# Tuning a helical minibinder against a Streptomyces acyl carrier protein

Target, an acyl carrier protein from an unclassified Streptomyces: MWDERFEYVLRGSLPYPDVDVEFRTDTDLRDLGLDSLGVVDLLAELEKIYRVNCMDLVLDAENLTRVGDLWQVVRRSREKQRDAAA

Starting minibinder, 65 residues: SRYRRRARLYALFKARQPEIYRDPEVLREAFERLERNLREEGIPEEEAREAVEEAREVYEEAVAQ

Structure prediction before any mutation:
């Protein structure tokens, strides 16, 4: 499950911030008001906050339409980066 | 730079949907929108065009796989 940083970045990236919105794994990113550019901007901000490179995993992700999909890209990018450093 | 990285991410995101962007006009419009977005953020015209050209190369390489 994701941490507070993930939700903080996600809320800051929404075109209409709503502090009461509940993020679920199956929440559709378009239902949050994010188009393609918005999702890319969100991914770039997540890369900055988590200090990871998501480029390789963006192509390989099965889906990139839901909040859970973004978290999986971030989580796997962190794992890949830790494994490379070992 | 961050805006060039965002342009490359945009290209990879579009490469996941080749059925949509195989139409040359739809693809061109997507990258024209990216360029416009960069200019609205204050990126100089020539640098925005260069970032978009790099991004198009990333797209083409990704879909060729």
């Amino acid at each position: 499950m994701w941490d507070e940083r993930f939700e903080y970045v996600l809320r800051g990236s929404l075109p209409y911030p709503d502090v009461d919105v509940e993020f679920r794994t199956d929440t559709d990113l378009r239902d949050l008001g994010l188009d393609s550019l918005g999702v890319v901007d969100l991914l770039a901000e997540l890369e900055k906050i988590y200090r990871v490179n998501c480029m390789d995993l963006v192509l390989d992700a099965e889906n990139l339409t839901r909040v859970g999909d973004l978290w999986q890209v971030v989580r796997r990018s962190r794992e890949k980066q830790r494994d490379a450093a070992a | 730079s961050r805006y060039r990285r965002r342009a490359r991410l945009y290209a990879l995101f579009k490469a996941r949907q080749p059925e949509i962007y195989r139409d040359p006009e739809v693809l061109r419009e997507a990258f024209e929108r990216l360029e416009r977005n960069l200019r609205e953020e204050g990126i100089p015209e020539e640098e925005a065009r260069e970032a978009v050209e790099e991004a198009r190369e990333v797209y083409e390489e990704a879909v060729a796989q």

The site on the target was mostly helical. It combined a hydrophobic surface (Leu37, Val39, Val40, Ala44, Met55, Val58, Leu59 and Leu64) with the acidic residues Asp35, Asp41, Glu45 and Glu47. The binder met it mainly through helix 1, with smaller contributions from helices 3 and 4.

All the structures and binding outcomes here came from computation, and none was measured. Each mutant was built on and compared with the working design, meaning the best design up to that point.

## Helix 1 across the hydrophobic surface and target Asp41

Carrying Leu12→Gly + Ala62→Tyr, the binder was predicted to bind more weakly than the starting design. Leu12, in helix 1, had rested against target Met55, Val58 and Leu59, while Ala62, in helix 4, had also touched Leu59. The mutant could not be placed reliably on the target. Glycine removes a hydrophobic side chain and destabilizes helices, and tyrosine adds considerable bulk, so either mutation could have been responsible.

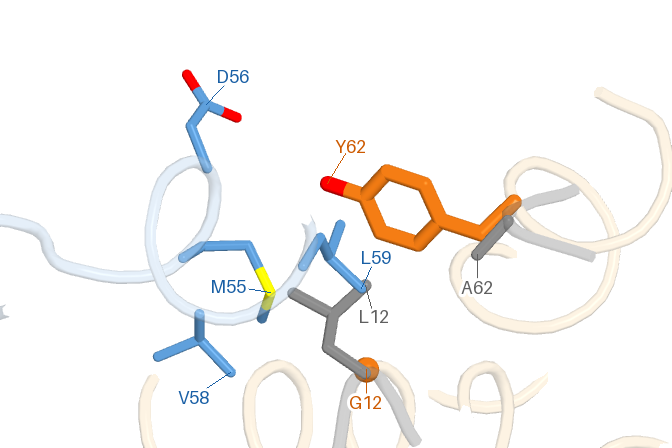
Binder Leu12→Gly + Ala62→Tyr, with old side chains in gray, new ones in orange, and target Met55, Asp56, Val58 and Leu59 in blue. Dashes in these pictures mark polar contacts in a single prediction; only those that persist from model to model count as bonds in the text.

The computed binding call for Tyr10→Gln was a loss. The helix 1 tyrosine had lain against target Leu37 and Val40, and with glutamine the binding geometry became uncertain. A flexible polar amide was probably a poor substitute for a ring covering these aliphatic side chains.

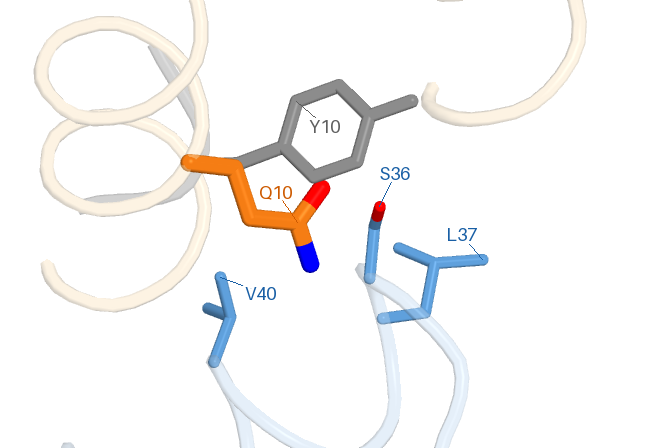
Binder Tyr10→Gln, overlaid on the earlier design's pose, near target Ser36, Leu37 and Val40.

The Arg6→Lys mutant's engagement with the target likely intensified, according to the prediction, and it became the working design. Arg6, in helix 1, had formed a salt bridge with target Asp41 and touched Ala44. Lysine kept the bridge and packed against Asp41 itself, while binder Leu12 lost contact with target Leu59. Since the charge was unchanged, the smaller charged group may simply have fitted better.

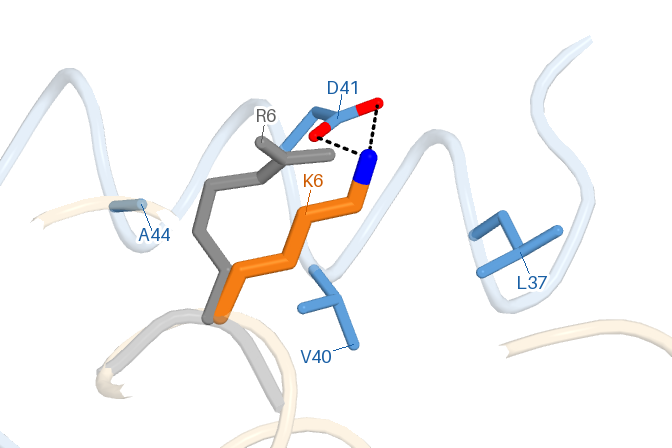
Binder Arg6→Lys beside target Leu37, Val40, Asp41 and Ala44.

With Tyr10→Gln + Phe13→Tyr, the modelled interaction was far weaker than the working design's. Binder Tyr10 had covered target Leu37 and Val40, and Phe13, a helical turn away, had sat among target Ser36, Val39, Val40 and Leu64. No dependable complex emerged for the mutant. Both mutations brought polarity to a largely nonpolar patch, a plausible cost, although Phe13→Tyr was not tested alone.

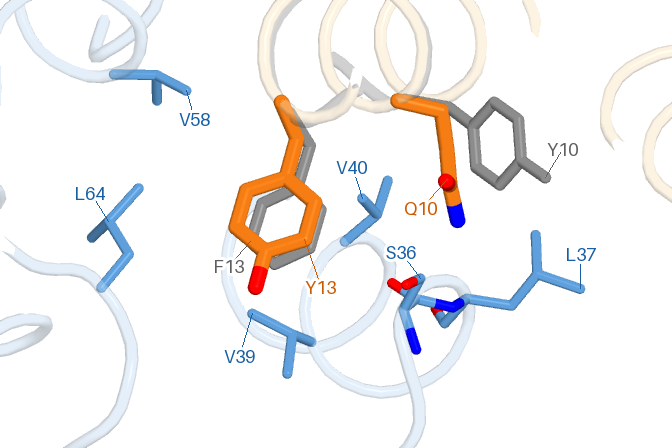
Binder Tyr10→Gln + Phe13→Tyr, overlaid on the earlier design's pose, with target Ser36, Leu37, Val39, Val40, Val58 and Leu64.

For Lys6→Ala, the predicted result was a large loss of binding. Alanine could supply neither the charge nor the reach that lysine had used against target Asp41, and the binder's placement became unreliable. This suggested that a smaller side chain was not enough at position 6, and that a long cationic one mattered.

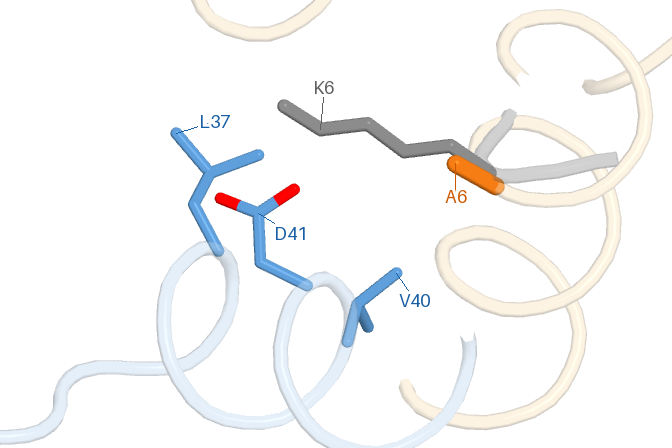
Binder Lys6→Ala, overlaid on the earlier design's pose, near target Leu37, Val40 and Asp41.

## Around target Met55, Leu37 and Leu59

With Arg8→Tyr, predicted engagement faded sharply. Arg8, in helix 1, had leaned on target Met55 without forming a salt bridge to the target. The mutant's pose was too uncertain to assign new contacts, but a broad, rigid ring may have fitted beside the methionine less well than arginine's flexible aliphatic stem.

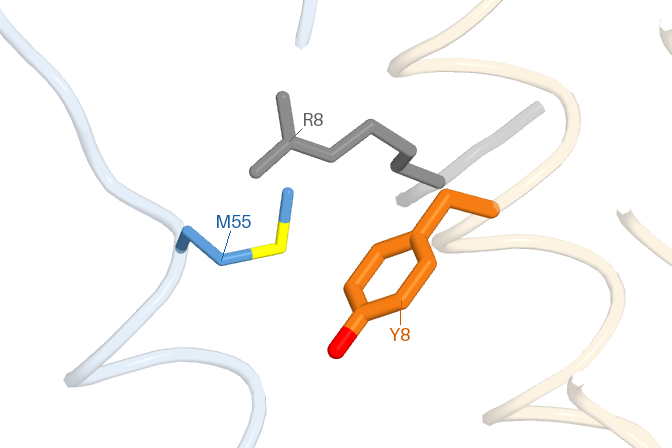
Binder Arg8→Tyr next to target Met55.

Carrying Glu41→Leu, the binder was expected to hold the target far more weakly than the working design did. Binder Glu41, in helix 3, had been close to target Asp41, so removing its charge might have relieved a repulsion. Instead, no well-defined binding mode remained. The interface contacts did not explain this, though the glutamate may have had a role within the binder's own fold.

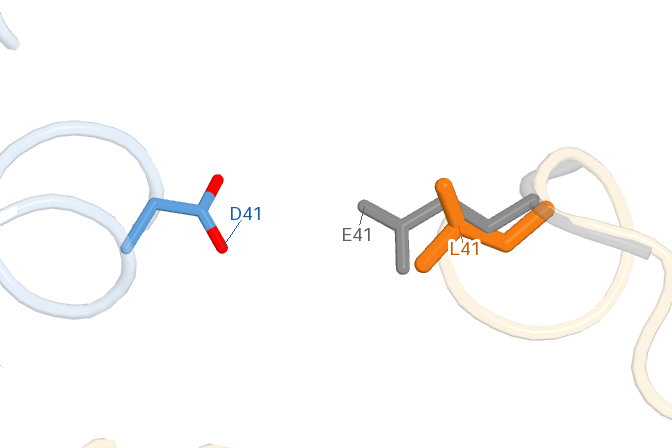
Binder Glu41→Leu, overlaid on the earlier design's pose, opposite target Asp41.

The computed call for Tyr10→Ile was a large loss. Tyrosine had covered target Leu37 and Val40, whereas the isoleucine mutant could not be positioned with confidence. Hydrophobicity alone was apparently insufficient here, perhaps because a short, β-branched side chain lacks the ring's reach and flat face.

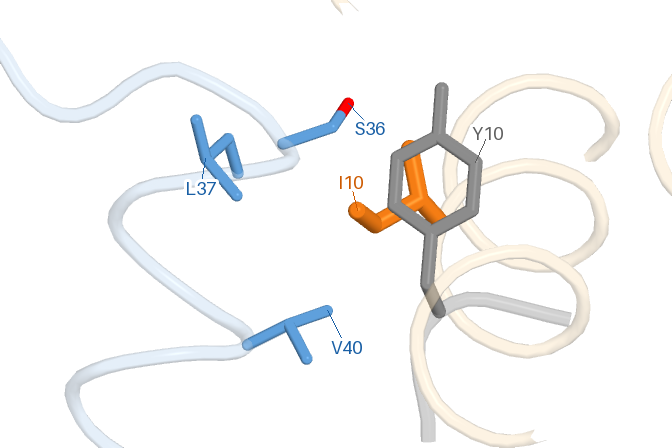
Binder Tyr10→Ile with target Ser36, Leu37 and Val40.

The Ala62→Met mutant's modelled engagement likely weakened. Both alanine and methionine touched target Leu59 from helix 4, so the longer side chain found no new partner. The contacts offered no clear reason for the decline.

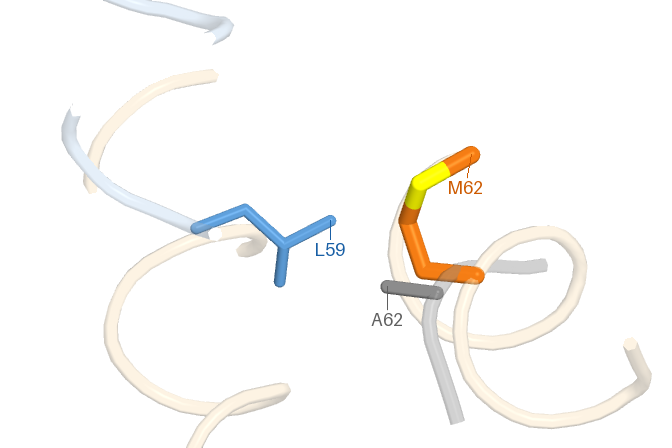
Binder Ala62→Met beside target Leu59.

## Along the target helix from Ser36 to Ala44

With Lys6→Arg + Lys14→Asn, the predicted interaction was much weaker than the working design's. On binder helix 1, Lys6 had paired with target Asp41 and Lys14 had hydrogen-bonded to target Ser36, but the mutant gave no trustworthy pose. The reversion undid an earlier gain, and asparagine may have been too short to reach the serine, though its share of the loss was not isolated.

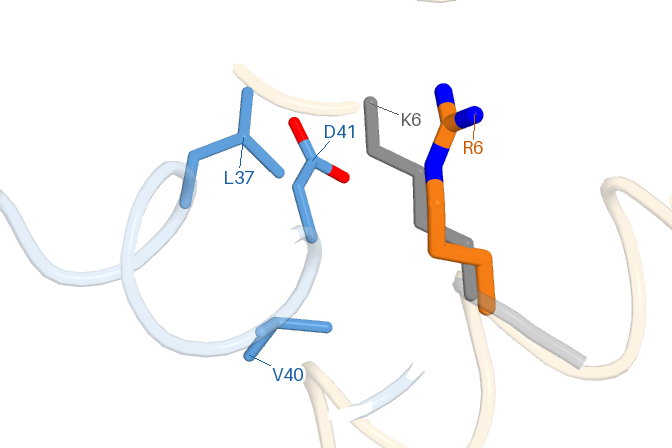
Binder Lys6→Arg near target Leu37, Val40 and Asp41.

The binding prediction for Asn37→His + Tyr59→Phe was a gain, and both mutations joined Lys6 in the working design. In helix 3, histidine kept asparagine's contact with target Leu37 and added a hydrogen bond to target Asp41. Binder position 59, in helix 4, had no persistent contact with the target before or after. Elsewhere, binder Lys6 gained contact with target Ala44, and binder Arg16 stopped packing against target Val58.

An imidazole can lie against a leucine while donating a hydrogen bond to a carboxylate, which made histidine an attractive explanation. However, the mutations came together, and Phe59 could have helped through the binder's fold.

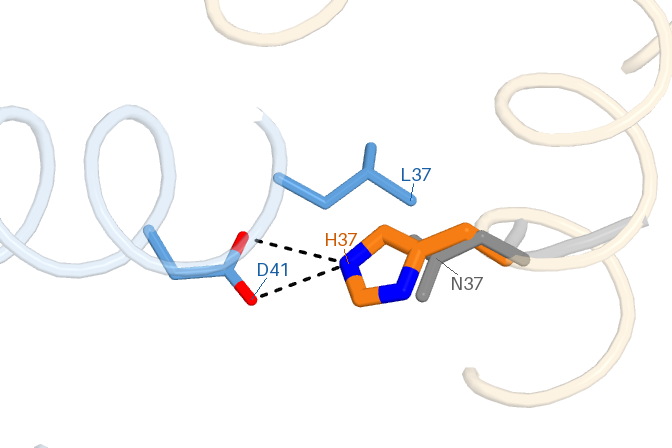
Binder Asn37→His with target Leu37 and Asp41.

When Lys6→Arg was made alone on this new background, predicted engagement faded. Lysine had touched target Val40 and Ala44 while bridging to Asp41. Arginine kept the bridge and the Ala44 contact but lost Val40, and binder Arg2 lost its salt bridge to target Glu45. The larger guanidinium group may have shifted the start of helix 1.

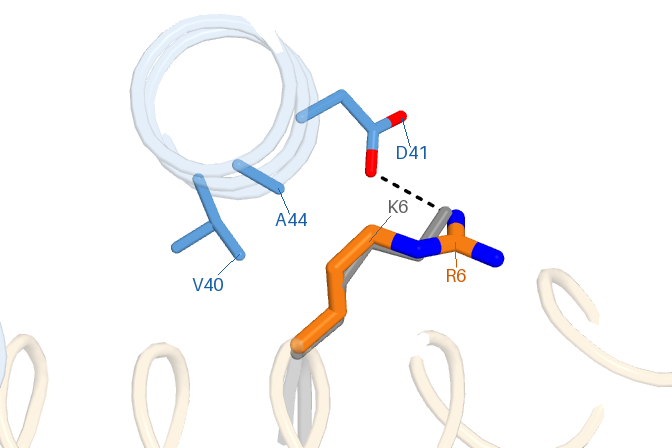
Binder Lys6→Arg beside target Val40, Asp41 and Ala44.

Carrying Tyr10→Gln + Phe13→Tyr, the updated binder was predicted to bind far more weakly than the working design. This time the contacts could be read. Gln10 still touched target Leu37 and Val40, gave up packing against Ser36, and hydrogen-bonded to the backbone of Ser36 and Leu37. Tyr13 retained target Val39 and Leu64, exchanged Val58 for Ser36 and Val40, and hydrogen-bonded to the Leu64 backbone.

Meanwhile, binder Arg2 lost its bridge to target Glu45, and binder Lys14 lost its bond to target Ser36. Polar groups must shed water to enter an interface, and the new hydrogen bonds probably did not repay that cost and the losses elsewhere.

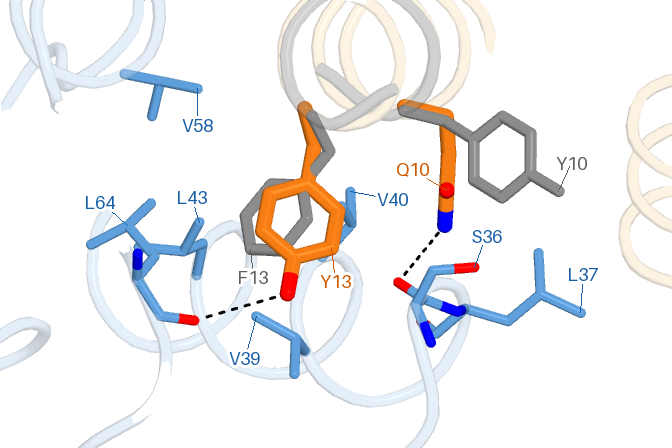
Binder Tyr10→Gln + Phe13→Tyr among target Ser36, Leu37, Val39, Val40, Leu43, Val58 and Leu64.

## The target surface from Glu47 to Leu64

The computed call for Arg16→Val + His37→Phe was a large loss. Arg16, in helix 1, had hydrogen-bonded to the backbone of target Val58 and Ala61 and lain against Leu59 and Leu64. Binder His37 had touched target Leu37 and bonded to Asp41. The mutant's placement was unresolved. Neither new side chain can donate a hydrogen bond, so either mutation, or both, could have done the damage.

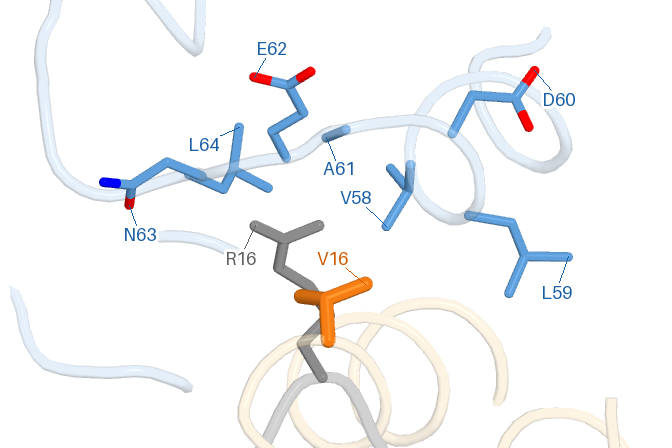
Binder Arg16→Val alongside the target segment from Val58 to Leu64.

The Arg5→Lys mutant's engagement was predicted to fall steeply. At this helix 1 position, lysine preserved the salt bridge to target Glu47 and the contact with Met55, but lost the hydrogen bond to target Asn53. Arginine's branched head can serve several partners at once, which probably made it more than a positive charge here.

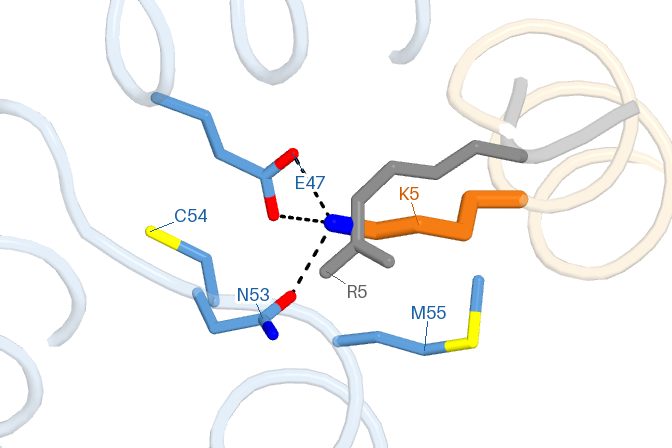
Binder Arg5→Lys with target Glu47, Asn53, Cys54 and Met55.

With Arg8→Leu, the binder formed a stronger modelled interaction than the working design, and the mutation was kept. Leucine rested against target Met55 just as arginine had, so no new partner accounted for the gain. It plausibly offered a good aliphatic surface without arginine's charge or the rigid bulk of the tyrosine tried earlier.

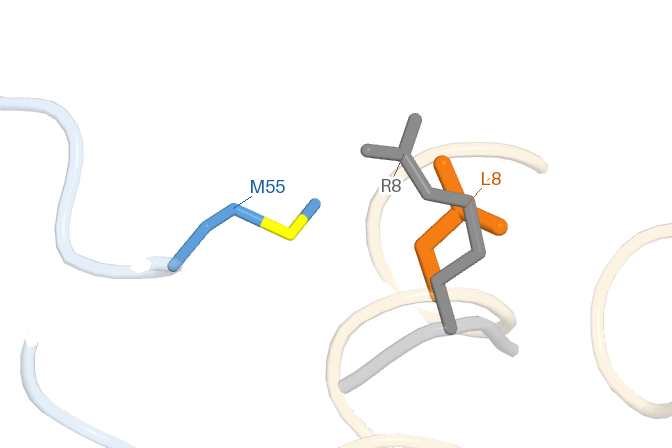
Binder Arg8→Leu next to target Met55.

On the Leu8 background, the binding prediction for Lys6→Arg was a large loss. Both side chains touched target Asp41 and Ala44 and formed the Asp41 salt bridge, although binder Arg5 stopped packing against target Glu47 in the mutant. This again hinted that arginine disturbed nearby helix 1 residues, but the contacts did not explain the size of the drop.

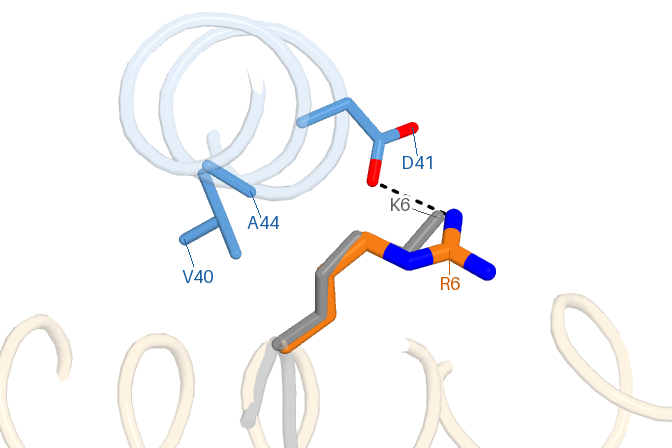
Binder Lys6→Arg with target Val40, Asp41 and Ala44.

## The whole interface

The best design carried Arg6→Lys + Arg8→Leu + Asn37→His + Tyr59→Phe. It was predicted to bind far better than the starting design, and its interface was modelled with confidence.

Final sequence: SRYRRKALLYALFKARQPEIYRDPEVLREAFERLERHLREEGIPEEEAREAVEEAREVFEEAVAQ

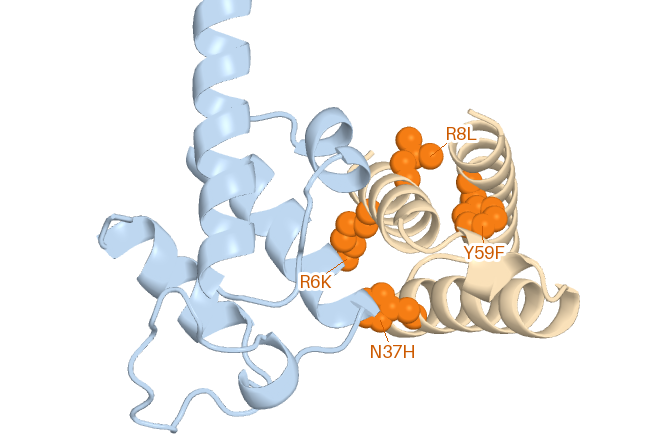
The final complex, with the target in pale blue, the binder in pale orange, and side chains that differ from the start as orange spheres.

The predictions favored a helix 1 that covered the target's hydrophobic surface, with Leu8, Leu9 and Leu12 against target Met55, Tyr10 over target Leu37 and Val40, and Phe13 against target Val39 and Leu64. The preferred cation depended on the position: arginine at 5 for target Glu47 and Asn53, but lysine at 6 for target Asp41.

The favored design also kept salt bridges from binder Arg2 and Arg33 to target Glu45 and Asp35, respectively, though neither position was varied. Its hydrogen-bond donors included Lys14 for target Ser36, Arg16 for the backbone of target Val58 and Ala61, and His37 for target Asp41, each changed only alongside another mutation.

Among single mutations, the predictions disfavored lysine at binder position 5, alanine or arginine at 6, tyrosine at 8, glutamine or isoleucine at 10, and methionine at 62. They also argued against trusting an apparent improvement in contacts: replacing binder Glu41 with leucine removed a like-charge pairing, and making positions 10 and 13 more polar added hydrogen bonds, yet both changes sharply reduced predicted binding.